The starting design is a 64-residue minibinder that lays two helices and their connecting loop across a mostly helical surface of the Leptospira hemin receptor.

Target sequence: MALGNEEIELVRASFEKVYTNKDEVAALFYSKLFELEPSYKSLFKGDMNEQGRKLMLMLRTLVSGLGDLANLVPVIQDMGKRHVKYGVQSKDYDVVGAALLATLQQGLGAEFTPKLRGLWTDIYQIVAKTAIEGSQQ

Starting binder sequence: DEEEEIRELMDLFEDVMDIIEEFPDDYEGDIFAGLLRFLESRLARRFGERVLEEVRRRYRRRKR

In silico complex, binder last:
Amino acid sequence: MALGNEEIELVRASFEKVYTNKDEVAALFYSKLFELEPSYKSLFKGDMNEQGRKLMLMLRTLVSGLGDLANLVPVIQDMGKRHVKYGVQSKDYDVVGAALLATLQQGLGAEFTPKLRGLWTDIYQIVAKTAIEGSQQ
Amino acid sequence: DEEEEIRELMDLFEDVMDIIEEFPDDYEGDIFAGLLRFLESRLARRFGERVLEEVRRRYRRRKR
């Protein structure tokens, strides 16, 4: 899958819309994640509001770099390496992906078209694969 | 346009710096250091070292 400039702009615009309500979106993401896999709660210590801020900023930075993915690869690989300590496996990325897509669906409503869902799915798969590769280094 | 992209990257730079400074001993701090390096590299590659230096200077003045 290759992202053209138009596709990158669609993804960026959709993310900026949800970023307007970033605290609520982050809370929604964690709610959906823990609904899908309750055992993940033990992996998050500390204030979930602070965790949400970190999550949303990390996502915003990654989305900003979609036209520059080659320079994001080392950052994404390092994220994958750090999650190995918590026992994160490749199947866990599927759960995270499902929670992300459900969050975007609820946050965007009718604007989350089948085309946009496909683009976000493709991007997530690239990021997840890159993180998994980093965890194996 | 170029000015809009600089503003967006500057906002990200400042937000990432705020996280790094607010949570200096946080386990996730190294991830944000990586994000910062990415943003600095992009500013320098796209707009030159002078723009990156100005972004850094504006952040330091903001803190006081």

The binder's first helix runs along target Arg53, Lys54, Leu57, Arg60 and Thr61, and its loop reaches target Glu50 and Tyr86. The second helix covers target Met58, Val75 and Met79, between the charges of Arg82 and Asp68. All structures and effects described here are a structural model's predictions, plausible but not checked by experiment. Each mutant is compared with the parent sequence, the best design up to that point.

## Mutant 1

Binder Asp15 rests against target Leu57, while binder Glu28 hydrogen-bonds to target Gln51 and forms a salt bridge with Lys54. What does D15V/E28N do?

Result: The modelled interface deteriorates sharply, and the binder cannot be placed reliably. Removing two acids beside a basic surface may be responsible, but there are no dependable contacts to interpret.

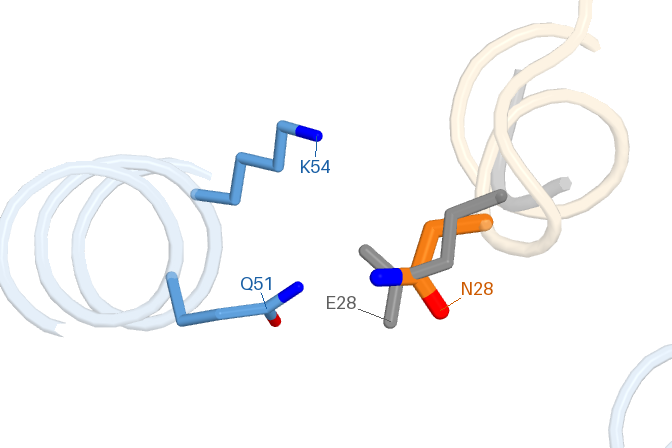
E28N beside target Gln51 and Lys54, with the old side chain gray, the new one orange and target residues blue. Throughout, dashed lines are the polar contacts of just the one model drawn; some don't hold up in repeat predictions, and the text doesn't count them.

## Mutant 2

Binder Glu28 and Arg45 pair with target Lys54 and Asp68, respectively. How does E28N/R45S fare?

Result: It is predicted to be deleterious. Neither replacement keeps a lasting contact, and binder Phe38 loses touch with target Asp68. Short, uncharged side chains probably cannot stand in for these salt bridges.

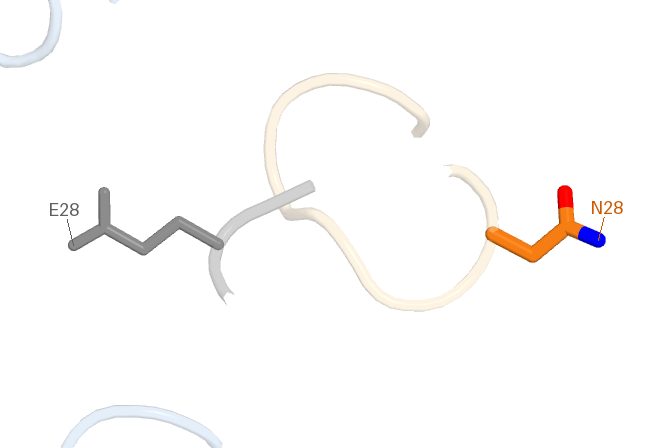
E28N, with the old binder overlaid on the new pose and no target residue near enough to draw.

## Mutant 3

Binder Phe23 lies against target Glu50 and Lys54. Binder Leu35 and Leu39 share target Thr61, and binder Arg42 hydrogen-bonds to the backbone of target Ser64. What follows from F23L/L35M/L39I/R42E?

Result: The combination is predicted to be very harmful. Leu23 and Ile39 only graze the target, and Met35 lacks leucine's contact with target Val75. Glu42 hydrogen-bonds to target Asn71 but sits beside acidic Asp68. Thinner packing and charge repulsion may both contribute.

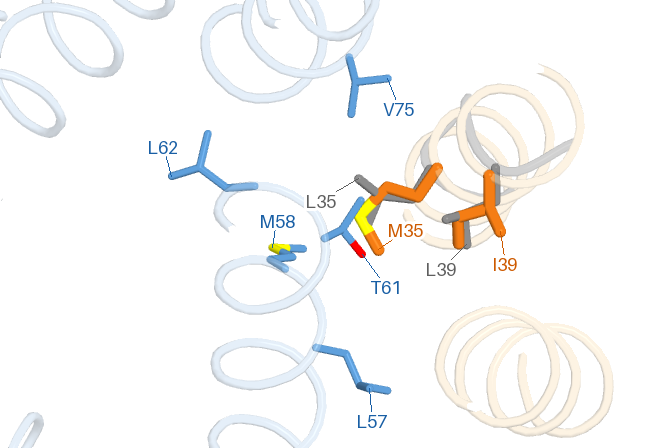
L35M/L39I with target Leu57, Met58, Thr61, Leu62 and Val75.

## Mutant 4

Binder Glu22 pairs with target Arg53, and binder Leu39 touches target Thr61. What happens when E22D/L39V shortens both?

Result: The modelled interface deteriorates, despite new polar contacts elsewhere. Asp22 keeps the salt bridge, whereas Val39 scarcely reaches Thr61, making lost packing the likelier cause.

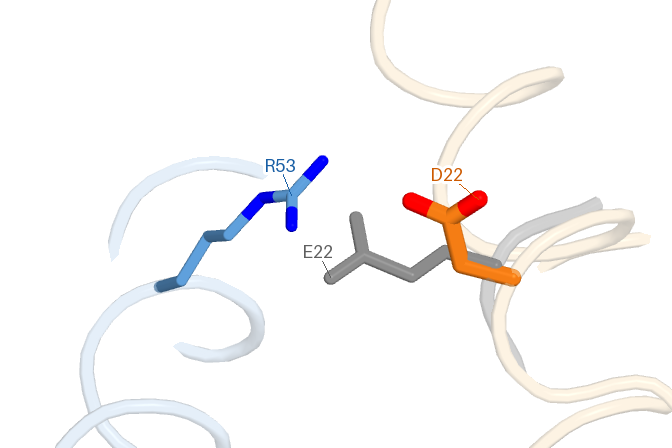
E22D beside target Arg53.

## Mutant 5

Binder Leu35 sits among target Met58, Thr61 and Val75. What is the effect of L35Y?

Result: This mutation is predicted to be harmful. Tyr35 touches the same residues, so the contacts alone give no explanation. A rigid ring with a polar tip may suit this largely nonpolar patch less well than leucine.

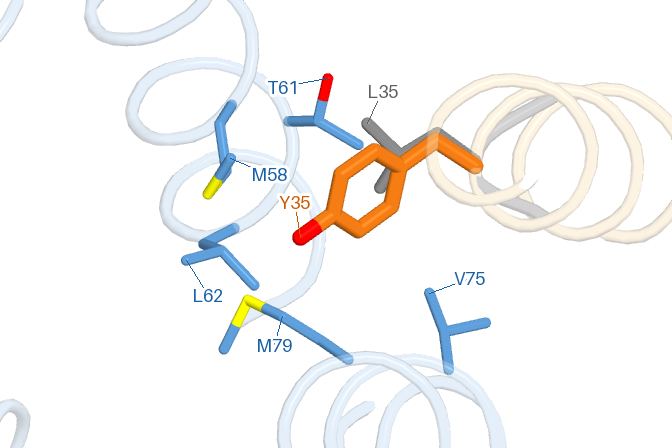
L35Y among target Met58, Thr61, Leu62, Val75 and Met79.

## Mutant 6

Binder Arg45 forms a salt bridge with target Asp68. How does R45K, which keeps the positive charge, compare?

Result: The swap is predicted to be deleterious. Lys45 loses the bridge and merely brushes target Asn71, and binder Phe38 slips off Asp68. Arginine's longer reach and broad charged tip probably fit this gap better.

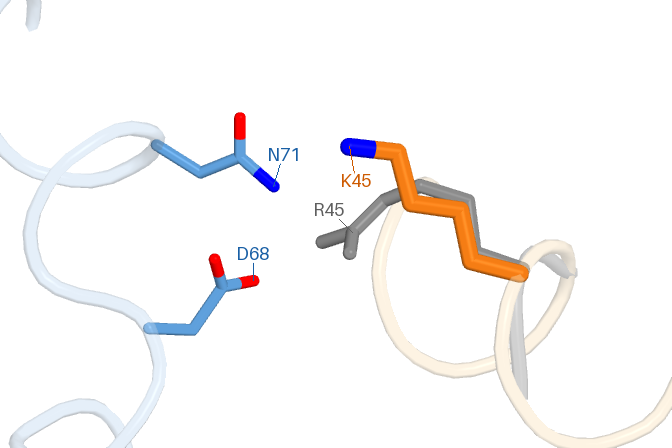
R45K near target Asp68 and Asn71.

## Mutant 7

Binder Glu8 forms a salt bridge with target Arg12. What does E8Y do?

Result: The modelled interface improves, and E8Y enters the parent sequence. Tyr8 lies against target Arg12, Arg60 and Ser64, while binder Glu5 takes over the bridge to Arg12. Binder Arg42 trades its bond to target Ser64 for a salt bridge with Asp68. Aromatic rings pack well against arginine, so the design probably gains buried surface while still pairing the charge.

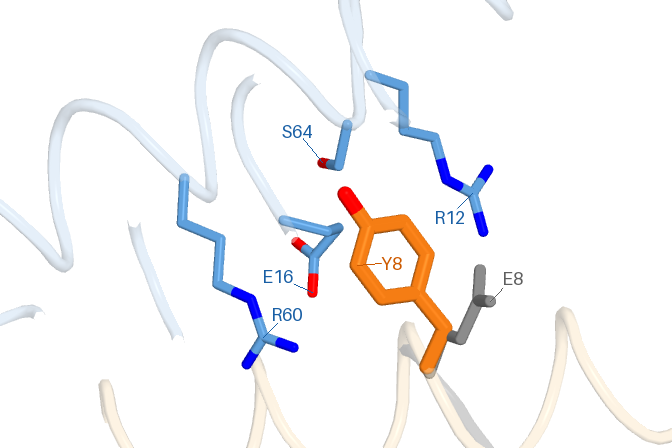
E8Y with target Arg12, Glu16, Arg60 and Ser64.

## Mutant 8

Binder Leu12 touches target Arg60 and shares Thr61 with binder Leu39. Binder Ile31 rests on target Met79 and Arg82, and binder Arg42 pairs with target Asp68. How does L12I/I31D/L39I/R42S fare?

Result: The set is predicted to be beneficial, and all four mutations are carried forward. Asp31 still touches Met79, replaces binder Asp30 as the salt-bridge partner of Arg82, and hydrogen-bonds to target His83. Both isoleucines keep their predecessors' contacts, while Ser42 lets go. The polar network around Asp31 is a plausible source of the gain, though this mutant does not isolate it.

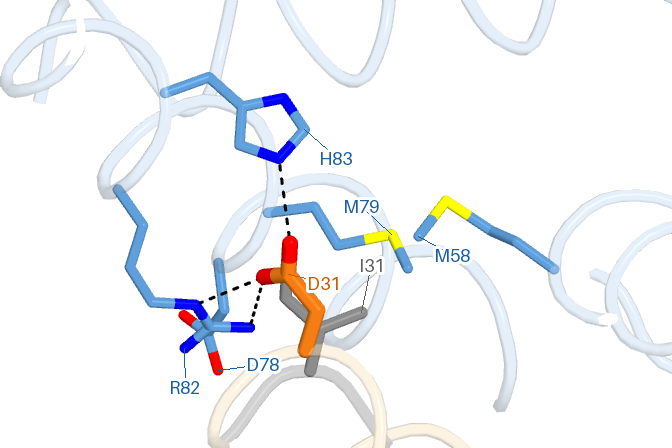
I31D with target Met58, Asp78, Met79, Arg82 and His83.

## Mutant 9

Binder Ile19 covers target Lys54 and Leu57, and binder Asp31 engages target Met79, Arg82 and His83. What follows from I19Q/D31Y?

Result: A large deterioration of the modelled interface follows. Gln19 loses Leu57, and Tyr31 lies against target Met58 and Met79 without either of aspartate's polar bonds. The ring's packing apparently cannot repay the losses at the two sites.

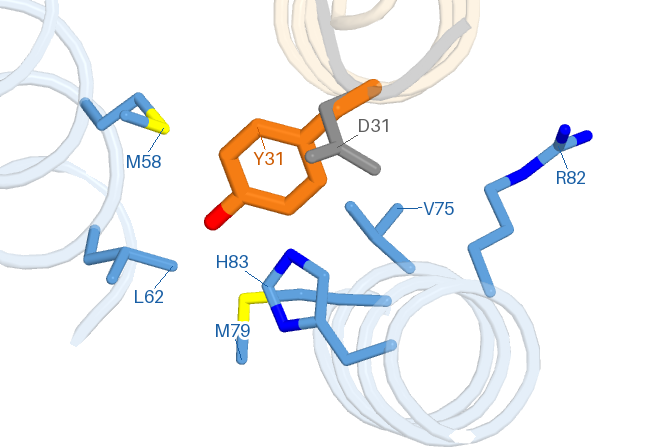
D31Y with target Met58, Met79, Arg82, His83 and their neighbours.

## Mutant 10

Binder Ile19 touches both charged Lys54 and nonpolar Leu57 on the target. What is the effect of I19D?

Result: It is predicted to be harmful. Asp19 gains a salt bridge with Lys54 but leaves Leu57, and binder Glu22 and Glu28 lose their own bridges. The new acid seems to compete for an already paired lysine while giving up hydrophobic packing.

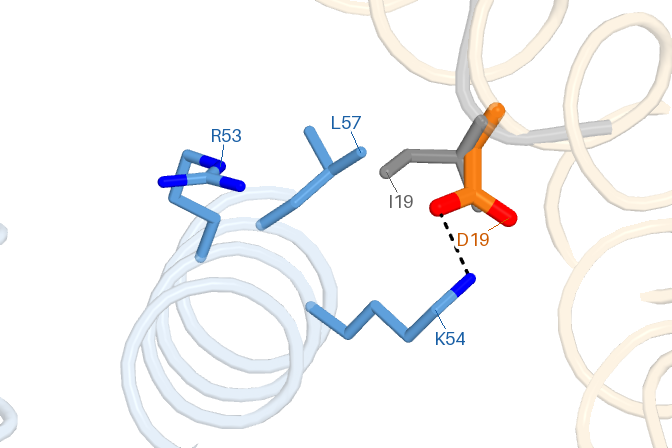
I19D beside target Arg53, Lys54 and Leu57.

## Mutant 11

Binder Asp11 only just reaches target Arg60. What happens when D11E lengthens it?

Result: The change is predicted to be neutral and is not kept. Glu11 forms a salt bridge with Arg60, but the attraction may only offset the cost of shedding water and ordering two flexible side chains.

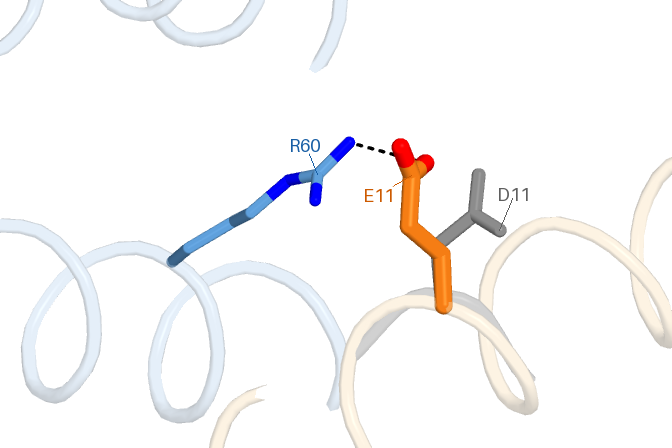
D11E beside target Arg60.

## Mutant 12

Binder Val16 touches target Leu57, while the binder's terminal Arg64 has no stable partner on the target. How does V16L/R64Q compare?

Result: The pair is predicted to be helpful and joins the parent sequence. Leu16 still touches Leu57 and Gln64 stays free, so the contacts leave the gain unexplained. Leucine may fill the space better, or removing a positive charge may suit this basic surface.

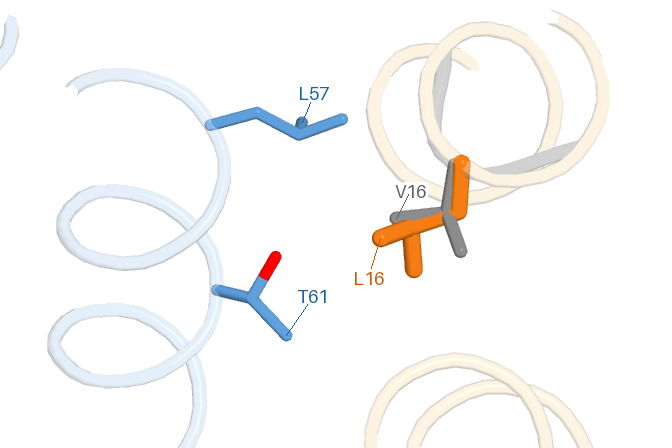
V16L with target Leu57 and Thr61.

## Mutant 13

Binder Tyr8 now covers target Arg12, Glu16, Arg60 and Ser64, and binder Asp31 bonds to target Arg82 and His83. In the binder's loop, Asp25 is free and Tyr27 meets target Tyr86. What does Y8E/D25G/Y27P/D31I do?

Result: The modelled interface deteriorates. Glu8 pairs with Arg12 but lies near like-charged Glu16, Ile31 offers only packing, Pro27 hardly reaches Tyr86, and Gly25 remains free. Undoing the earlier changes at positions 8 and 31 is a likely cause, although the loop mutations may contribute.

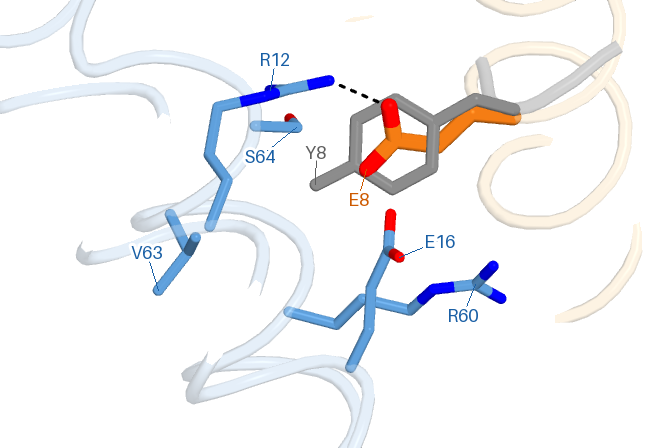
Y8E with target Arg12, Glu16, Arg60, Val63 and Ser64.

## Mutant 14

Binder Phe23 rests on target Glu50 and Lys54, while binder Tyr27 holds target Tyr86 through packing and a backbone hydrogen bond. What follows from F23N/Y27P?

Result: The pair is predicted to be harmless, but is not adopted. Asn23 hydrogen-bonds to Glu50, and Pro27 keeps the backbone bond to Tyr86. Both rings appear dispensable when polar contacts hold the loop.

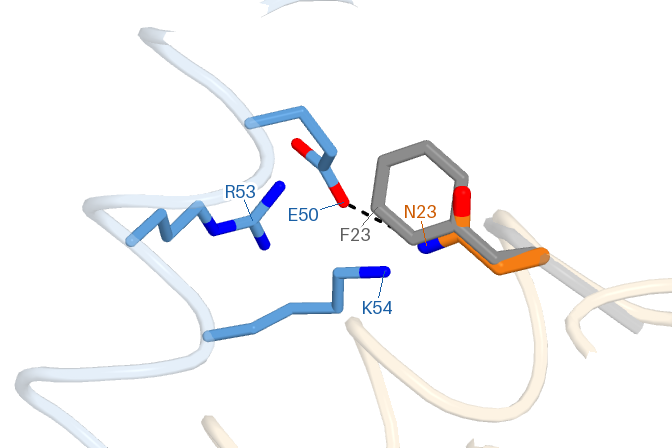
F23N with target Glu50, Arg53 and Lys54.

## Mutant 15

Binder Gly34 makes glancing contact with target Val75, and binder Arg45 engages target Asp68 and Asn71. How does G34H/R45Q fare?

Result: The modelled interface holds about level, and the parent sequence stays. His34 settles against Val75 and hydrogen-bonds to target Asp78, while Gln45 gives up the salt bridge. A gain and a loss may be cancelling.

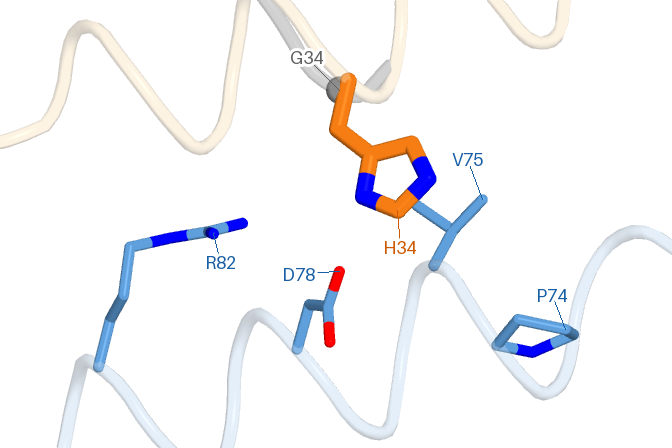
G34H with target Pro74, Val75, Asp78 and Arg82.

## Mutant 16

Binder Tyr8, Ile19 and Asp31 sit by target Arg12, Leu57 and Arg82, respectively. Binder Phe38 spans target Gly65, Asp68, Asn71, Leu72 and Val75. What is the effect of Y8R/I19D/D31Y/F38Y?

Result: These mutations are predicted to be strongly deleterious together. Arg8 puts a positive charge beside Arg12, Asp19 leaves Leu57, and Tyr31 loses aspartate's polar bonds. Tyr38 hydrogen-bonds to Asp68 but misses Val75, and its own effect cannot be separated from the other likely penalties.

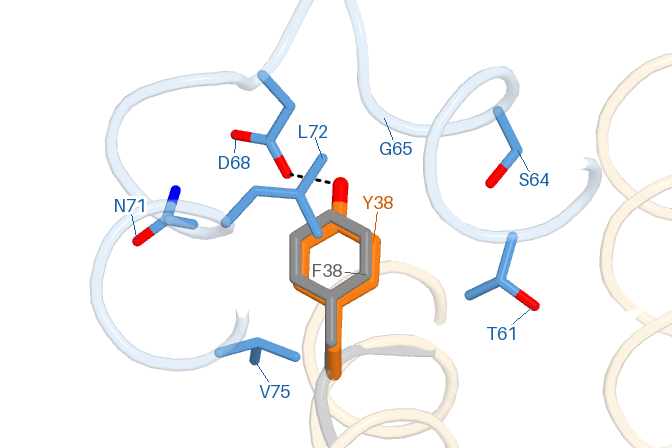
F38Y with target Gly65, Asp68, Asn71, Leu72, Val75 and their neighbours.

## Mutant 17

Binder Glu28 bonds to target Gln51 and Lys54. What happens when E28D shortens it?

Result: The mutation is predicted to be neutral and is not carried forward. Asp28 loses Gln51 but keeps the salt bridge with Lys54, suggesting that charge matters more than length here.

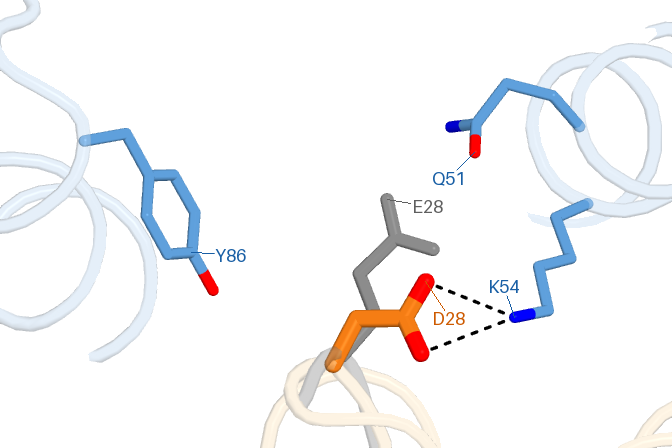
E28D with target Gln51, Lys54 and Tyr86.

## What the predictions favor

The best design comes from mutant 12 and carries E8Y/L12I/V16L/I31D/L39I/R42S/R64Q. Its interface is modelled with confidence and is predicted to be far better than the starting one.

Final binder sequence: DEEEEIRYLMDIFEDLMDIIEEFPDDYEGDDFAGLLRFIESSLARRFGERVLEEVRRRYRRRKQ

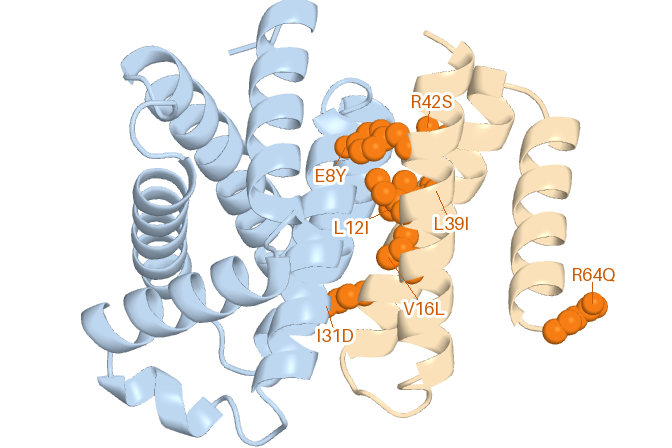
The final complex, with the target pale blue, the binder pale orange and side chains that differ from the start as orange spheres.

The predictions favor a hydrophobic centre. Aliphatic side chains at binder positions 12, 16, 19, 35 and 39, together with Phe32, cover target Leu57, Met58 and Thr61, and binder Phe38 extends the packing to target Leu72 and Val75.

Around that centre, the clearest preferences are binder Tyr8 against target Arg12 and Arg60, and binder Arg45 opposite target Asp68. Combined mutations also point to aspartate at binder position 31 for target Arg82 and His83, and an acid of either length at 28 for target Lys54. Binder positions 11, 23, 27 and 34 appear more permissive.

The predictions disfavor an acid at binder position 19, tyrosine at 35 and lysine at 45. Less directly, they argue against valine at 39, tyrosine at 31, and like charges beside target Arg12 or Asp68. An added salt bridge is not enough for a predicted gain, particularly if it displaces existing pairs or hydrophobic packing.